Nanobody substitutions against a ubiquitin C-terminal hydrolase 12-like protein, one at a time

The surface this binder covers is a mixed one: strands offering greasy side chains and basic ones, edged by loops that bring an acidic residue, prolines and several polar side chains. It belongs to ubiquitin C-terminal hydrolase 12-like isoform X1 from the pear Pyrus x bretschneideri, and the binder is a nanobody. The structures and the outcomes below all come from a computer model; they are plausible, but nobody has checked them at the bench.

Target sequence: MACYPFQQNGFSTSYSDSPPTHYTLKIRSFSLLTKNLEDEYESGEFEAGGYKWKLVLYPNGNKKKNVEGHISVYLEMVRAESLQNGCEVYVDFRFFLLDQNKGMFLVIQDANKKEKCFHAMMRYSGFDKLITLTSFTNPSNGYVIDDNCVIGAEVFVCKERSWQRRVSLEDQG
Starting nanobody: QVQLVETGGGLVQPGGSLRLSCTASGFTSKIDFVTWYRQAPGKQRELVAVIFFGSGRTNYTDSVRGRFTISRDNTKNMVYLQMNSLKPEDTAVYYCNVDIDGSWGQGTQVTVSS

Structure prediction before any mutation:
């Protein structure tokens, strides 16, 4: 069922001679992730812009979004539900795929360059169809070599908003 | 797991040279790339140089291109940053990082002052 007001995610690609500033996730047995129907794979935490983040990957596509034949990748804000009510964090982020043959990264980001809002009710943002499995696993593209691949991220907090807030909320454990 | 040790920092006059070393120990898996970063007080950490182990390709931030050279010695499992024509704005703590996994060493201080 198509979500009419939402088109397929638009992204732009470019190349970088430099690694991402914040984080890379090294996956050493990529074929194992795709052989089993494991829905998602989570990275460790990393810090950027005063917040903690994770990468969340669906090596066979995010089935909740009816994605197949692609890798889905999302940025998750760790413990976003602990943000004060009404707090919004606006983020510019990019994903990186290491081309191990050429020693450069394919950089993937939103085509419209729009900042993405994170808040207590919106913990994830990313790309349902980051790259096809066919392209990702083709040895001539350099992303998967000897069953190893590297996926990275840069995360830039552009602004923070906390409207209508006059009294700090207590931390809710 | 992996421990990174940066050495070779010091005090040097403008126009001088230093060579930094990054020694990785405890490393049991393939290295994809090594980076040098630097951080001046009150500033964000910035990329200085990268070397990719698979291709041998190198890259530099514009402010150091032509003055700094990153290299590796496979026989000693070491990565170097040769810094020539040093300027006061190169003053910073320099860090090396392997595959950027979110952990950082203590770094080595480079101070360029007359």
């Amino acid at each position: 069922m198509a979500c009419y007001p939402f088109q397929q995610n638009g992204f732009s690609t470019s190349y970088s001679d430099s690694p991402p500033t914040h984080y890379t996730l090294k996956i050493r047995s990529f074929s194992l992730l795709t052989k089993n129907l494991e829905d998602e794979y989570e990275s460790g935490e990393f810090e950027a812009g005063g917040y903690k983040w994770k990468l969340v990957l669906y090596p066979n596509g995010n089935k909740k979004k009816n994605v197949e034949g692609h890798i889905s990748v999302y940025l998750e804000m760790v413990r976003a539900e602990s943000l004060q009510n009404g707090c919004e964090v606006y983020v510019d982020f990019r994903f990186f795929l290491l081309d191990q043959n050429k020693g450069m990264f394919l950089v993937i980001q939103d085509a419209n360059k729009k900042e993405k809002c994170f808040h207590a009710m919106m913990r994830y943002s990313g790309f349902d169809k980051l790259i096809t499995l066919t392209s990702f696993t083709n040895p001539s593209n350099g992303y998967v070599i000897d069953d190893n691949c590297v996926i990275g991220a840069e995360v830039f907090v552009c602004k923070e908003r906390s409207w209508q807030r006059r009294v700090s909320l207590e931390d809710q454990g | 797991q992996v421990q990174l040790v940066e050495t070779g920092g010091g005090l040097v006059q403008p126009g001088g040279s230093l060579r930094l070393s990054c020694t990785a120990s405890g490393f049991t898996s393939k290295i994809d790339f090594v980076t040098w970063y630097r951080q001046a007080p009150g500033k964000q950490r910035e990329l200085v140089a990268v070397i990719f182990f698979g291709s041998g390709r190198t890259n530099y931030t514009d402010s150091v291109r032509g003055r700094f050279t990153i290299s590796r010695d496979n026989t000693k499992n070491m990565v170097y940053l040769q810094m020539n024509s040093l300027k006061p704005e190169d003053t910073a703590v320099y860090y090396c990082n392997v595959d950027i996994d979110g952990s950082w060493g203590q770094g080595t201080q480079v101070t360029v002052s007359s």

Numbering simply runs along each chain as shown, so it is not a standard antibody scheme. In the starting model, CDR1 and CDR3 of the binder both reach target Lys26, through salt bridges from Asp32 and Asp99. Binder Phe33, Thr35, Val50 and Ile100 sit against target Pro19, Phe52 lies on Leu98, Gly103 and Phe105, and Arg57 pairs with Asp17. Each variant below carries one substitution, made in the best design so far.

1. The first variant puts tryptophan in place of Lys30, in CDR1 of the starting design. What Lys30 gives the interface is a hydrogen bond from its backbone to target Lys26. In simulations of the complex, this variant is predicted to bind less favorably than the starting design, which stays the best so far. The model doesn't settle on a trustworthy placement for the variant, so there are no contacts to explain the drop.

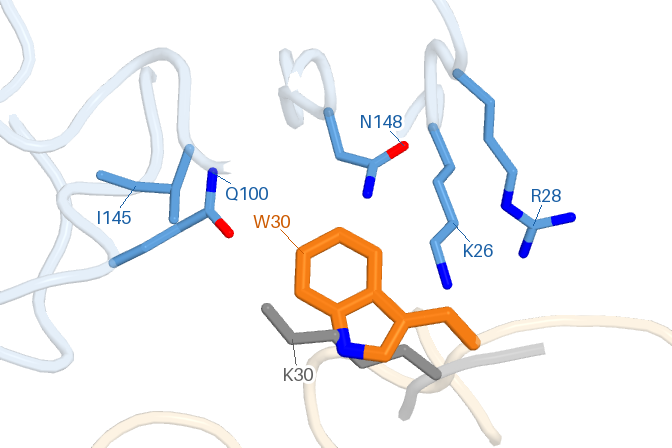
Tryptophan (orange) in place of the binder's Lys30 (gray), with target residues Lys26, Arg28, Gln100, Ile145 and Asn148 in blue. Dashes in these pictures mark polar contacts in a single prediction; the discussion ignores those that don't recur across predictions.

2. Next is leucine in place of Phe52, in CDR2. The phenylalanine lies against target Leu98, Gly103 and Phe105. Model output for this one: badly impaired binding to the target, so Phe52 stays. Again the pose is too uncertain to read contacts from. Leucine is smaller and has no aromatic ring, so it probably covers this greasy patch less well.

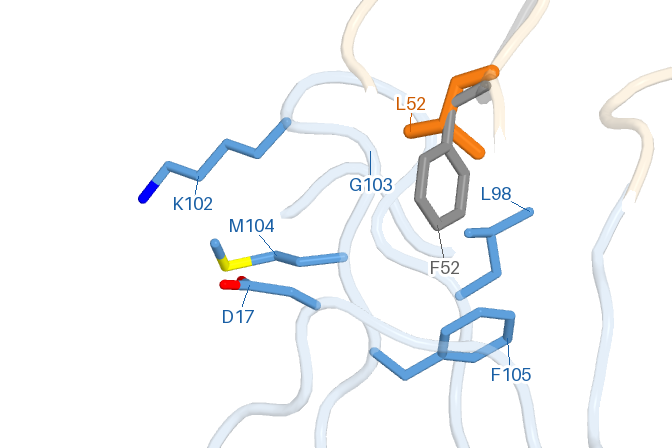
Leucine in place of Phe52, laid onto the earlier design's pose, near target residues Asp17, Leu98, Lys102, Gly103, Met104 and Phe105.

3. Now arginine in place of Gly54, also in CDR2. With no side chain, the glycine only grazes target Gln100. Computationally, the binder carrying Arg54 binds far more favorably than the best design so far, and it takes over that role. Arg54 lies along Gln100 and hydrogen-bonds to Asn101. The likely reason is that a long, polar side chain now reaches polar loop residues that glycine couldn't engage.

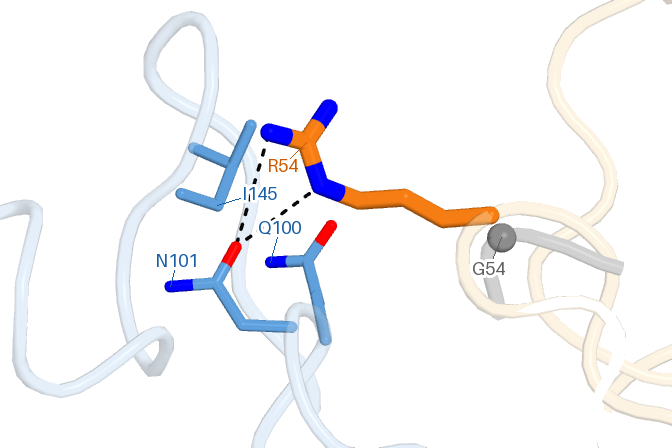
Arginine in place of Gly54, with target residues Gln100, Asn101 and Ile145.

4. Right beside it, try tyrosine in place of Ser55. The serine makes only marginal contact with target Gln100, Asn101, Lys102 and Gly103. In this variant, the modelled bond with the target is much weaker than in the best design so far, so Ser55 is kept. Tyr55 itself only grazes Gln100, while Arg54 loses its hydrogen bond to Asn101, Asn59 loses one to Ser18, and Asp32 no longer rests on Val150. Tyrosine's bulk probably disturbs its neighbors without earning a contact of its own.

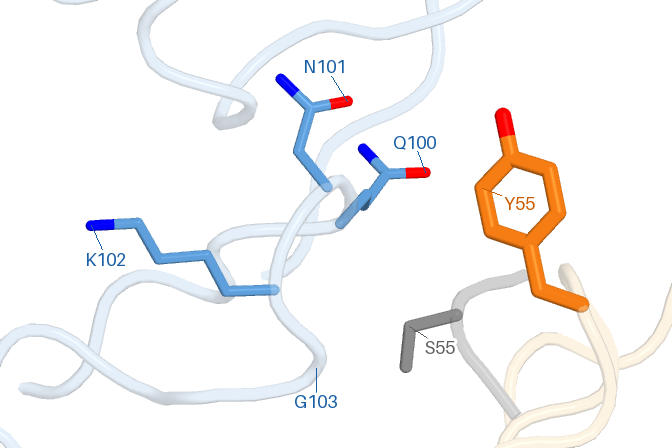
Tyrosine in place of Ser55, with target residues Gln100, Asn101, Lys102 and Gly103.

5. Back in CDR1, phenylalanine in place of Asp32. The aspartate has a salt bridge with target Lys26 and touches Leu98 and Val150. Summary for this substitution: a predicted improvement, and Phe32 is carried forward. The ring spreads over Lys26, Arg28, Leu98, Gln100, Asn148 and Val150. Two salt bridges to Lys26 disappear, from Asp32 and from Asp99, and the backbone hydrogen bond of Lys30 moves from Lys26 to Arg28. Broad contact by a large aromatic side chain seems to outweigh the lost charge pairing.

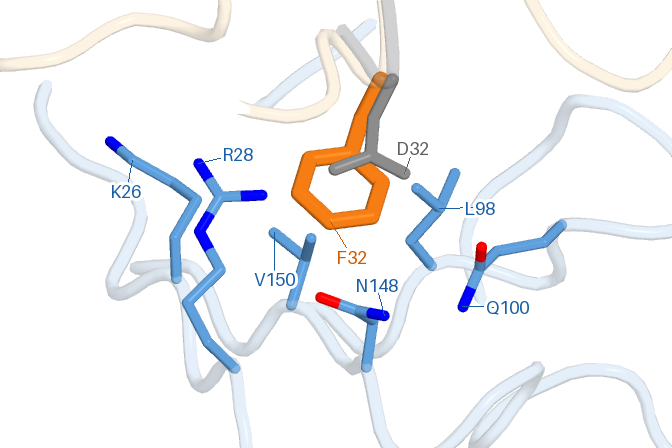
Phenylalanine in place of Asp32, with target residues Lys26, Arg28, Leu98, Gln100, Asn148 and Val150.

6. Same position, now tyrosine in place of Phe32, which differs by a single hydroxyl. The phenylalanine covers the six target residues just listed. Seemingly, this variant's predicted affinity is lower than that of the best design so far, and Phe32 remains. Tyr32 does gain a hydrogen bond to Asn148, and Asp99 regains its salt bridge with Lys26, but contact with Arg28 goes, as does the Lys30 backbone hydrogen bond to it. The added polar group may cost more than its one hydrogen bond returns.

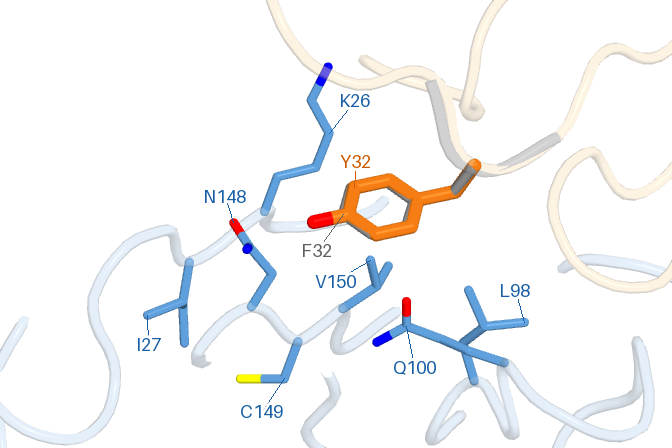
Tyrosine in place of Phe32, with target residues Lys26, Ile27, Leu98, Gln100, Asn148, Cys149 and Val150.

7. In CDR2, lysine in place of Arg57. The arginine has a salt bridge with target Asp17, a hydrogen bond to the backbone of Gly103, and contact with Gly103. In simulations of the complex, this variant is predicted to bind about as favorably as the best design so far, which is left unchanged. Lys57 keeps the salt bridge and the contact with Gly103 but not the hydrogen bond. The retained positive charge opposite Asp17 probably accounts for the tie.

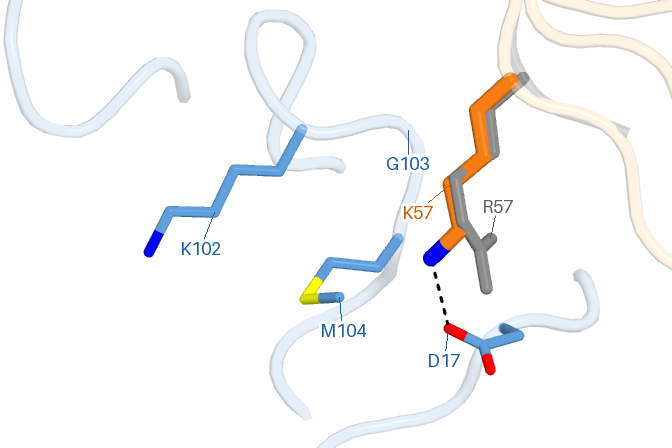
Lysine in place of Arg57, with target residues Asp17, Lys102, Gly103 and Met104.

8. Over to CDR3, with lysine in place of Gly102. The glycine just brushes target His22 and Tyr23. Model output here: improved binding to the target, so Lys102 joins the best design so far. The new side chain hydrogen-bonds to the backbone of Glu45 and lies against Phe46. Nearby, Ile100 picks up contact with Thr24 but loses His22 and a backbone-to-backbone hydrogen bond with Thr24. The gain likely comes from a long side chain reaching a part of the target that glycine left uncovered.

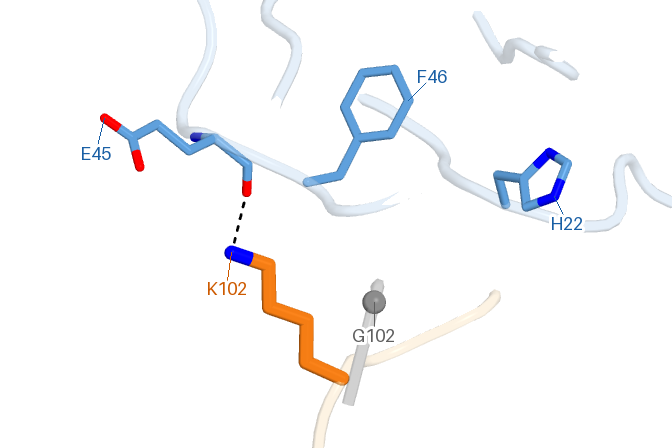
Lysine in place of Gly102, with target residues His22, Glu45 and Phe46.

9. Phenylalanine in place of Val50, in CDR2. The valine rests on target Pro19. Computationally, the binder carrying Phe50 binds far less favorably than the best design so far, so Val50 stays. On paper the contacts grow: Phe50 touches Asp17, Ser18 and Pro19, and Phe52 adds Met104, though Asn59 loses Asp17. The contact list doesn't explain so large a drop; the ring may simply be too big for the space.

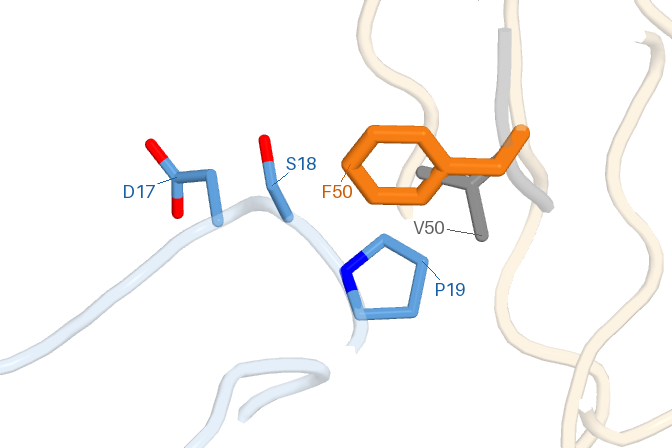
Phenylalanine in place of Val50, with target residues Asp17, Ser18 and Pro19.

10. Serine in place of Thr35, in CDR1. The threonine also sits against target Pro19. In this variant, the modelled bond with the target is about as strong as in the best design so far, which carries on with Thr35. Ser35 scarcely reaches Pro19. Losing one methyl group is a small change, and this contact probably contributes little.

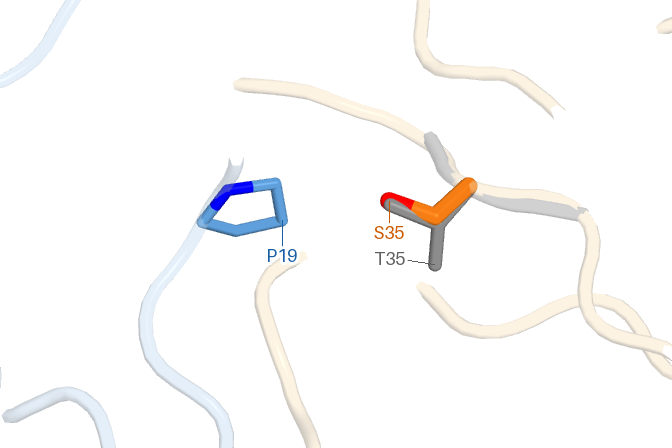
Serine in place of Thr35, with target residue Pro19.

11. Serine in place of Asp99, in CDR3. The aspartate's backbone hydrogen-bonds to target Thr24 and Lys26, and the residue also lies against Lys26. Summary for this substitution: a predicted setback, and Asp99 is retained. Ser99 keeps only the backbone hydrogen bond to Lys26. Removing a negative charge beside a lysine is a likely part of the cost.

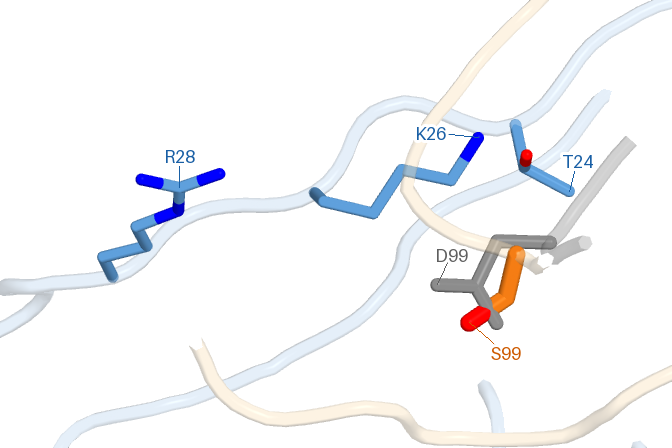
Serine in place of Asp99, with target residues Thr24, Lys26 and Arg28.

12. The same residue again, with tyrosine in place of Asp99. Seemingly, this variant's predicted affinity is also lower than that of the best design so far, so the aspartate stays. Tyr99 hydrogen-bonds to Lys26 and lies against it, but the backbone bond to Thr24 is gone. Further off, Lys102 loses its hydrogen bond to Glu45 and Phe32 its contact with Arg28. Like serine, tyrosine lacks the negative charge that suits Lys26.

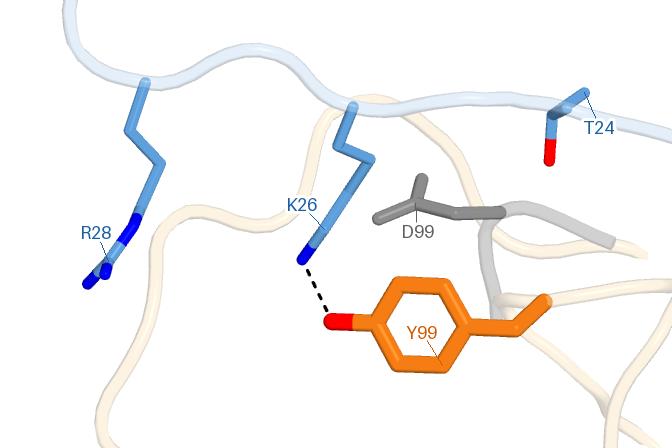
Tyrosine in place of Asp99, with target residues Thr24, Lys26 and Arg28.

13. Leucine in place of Phe32, the CDR1 residue that spans Lys26, Arg28, Leu98, Gln100, Asn148 and Val150 on the target. In simulations of the complex, this variant is predicted to bind less favorably than the best design so far, and Phe32 holds. Leu32 reaches only Lys26, Leu98 and Gln100. A smaller side chain without a ring probably covers too little here.

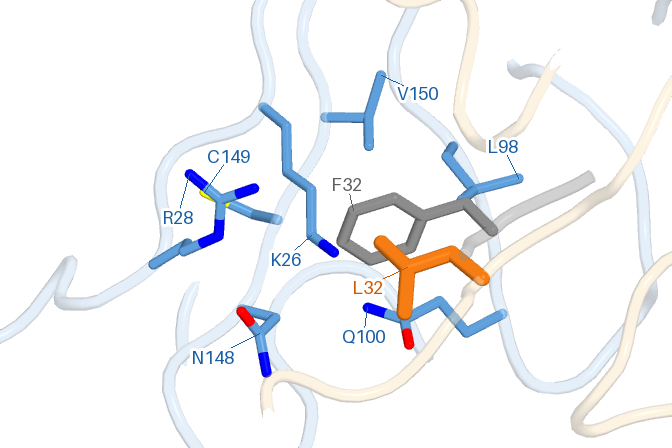
Leucine in place of Phe32, with target residues Lys26, Arg28, Leu98, Gln100, Asn148, Cys149 and Val150.

14. Tryptophan in place of Lys102, in CDR3. The lysine hydrogen-bonds to the backbone of target Glu45 and touches Phe46. Model output for this variant: impaired binding to the target, so Lys102 is kept. Trp102 turns up against His22 instead, with both lysine contacts gone. Bulk alone doesn't seem to replace a long, charged side chain here.

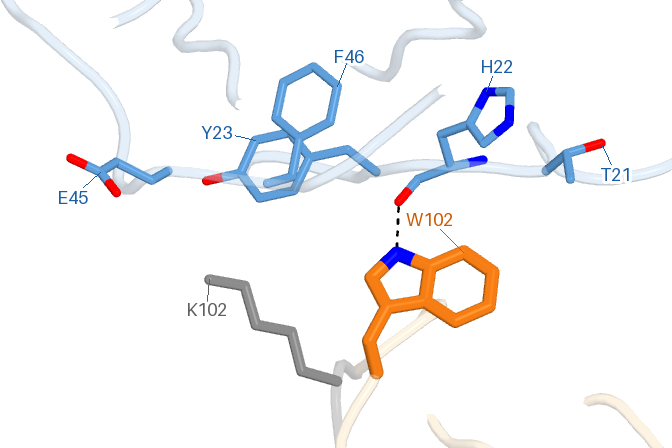
Tryptophan in place of Lys102, with target residues Thr21, His22, Tyr23, Glu45 and Phe46.

15. Methionine in place of Phe32, trading the ring for a flexible chain. The phenylalanine's six target contacts are as before. Computationally, the binder carrying Met32 binds less favorably than the best design so far, which stands. Met32 still touches Lys26, Leu98, Gln100 and Val150, but not Arg28 or Asn148. Greasy character alone appears not to be enough; the flat aromatic ring probably matters.

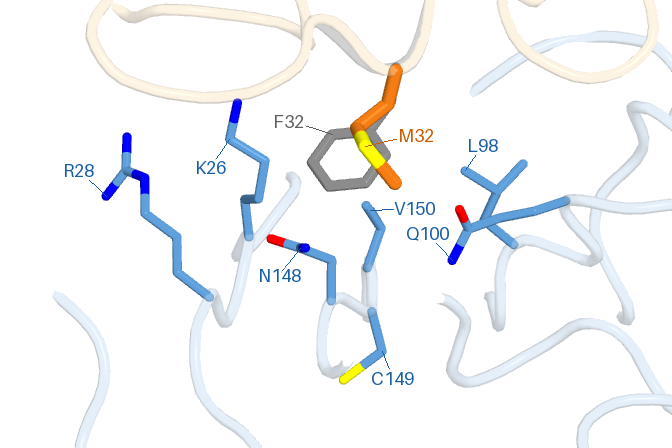
Methionine in place of Phe32, with target residues Lys26, Arg28, Leu98, Gln100, Asn148, Cys149 and Val150.

The overall best is therefore the design with Arg54, Phe32 and Lys102, predicted to bind far better than the starting nanobody.

Final nanobody: QVQLVETGGGLVQPGGSLRLSCTASGFTSKIFFVTWYRQAPGKQRELVAVIFFRSGRTNYTDSVRGRFTISRDNTKNMVYLQMNSLKPEDTAVYYCNVDIDKSWGQGTQVTVSS

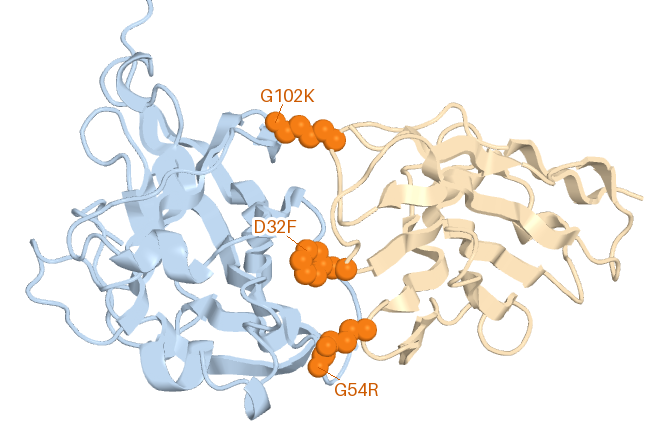
The whole final complex, target in pale blue and binder in pale orange, with the side chains that differ from the start as orange spheres.

So what does this target want from a binder? The predictions favor a phenylalanine at position 32, lying across Lys26, Leu98 and their neighbors; aspartate, tyrosine, leucine and methionine all rank lower there. They also favor keeping Phe52 on the Leu98, Gly103 and Phe105 patch, though only leucine was tried against it. Long, positively charged side chains suit two edges: Arg54 by Gln100 and Asn101, and Lys102 by Glu45 and Phe46. Position 57 wants a positive charge facing Asp17, with arginine and lysine about equal, and position 99 does best with aspartate near Lys26. Near Pro19, keep position 50 modest in size, while position 35 accepts threonine or serine. Avoid tyrosine at position 55, and be wary of tryptophan at position 30, where the model gives no clear reason for the loss.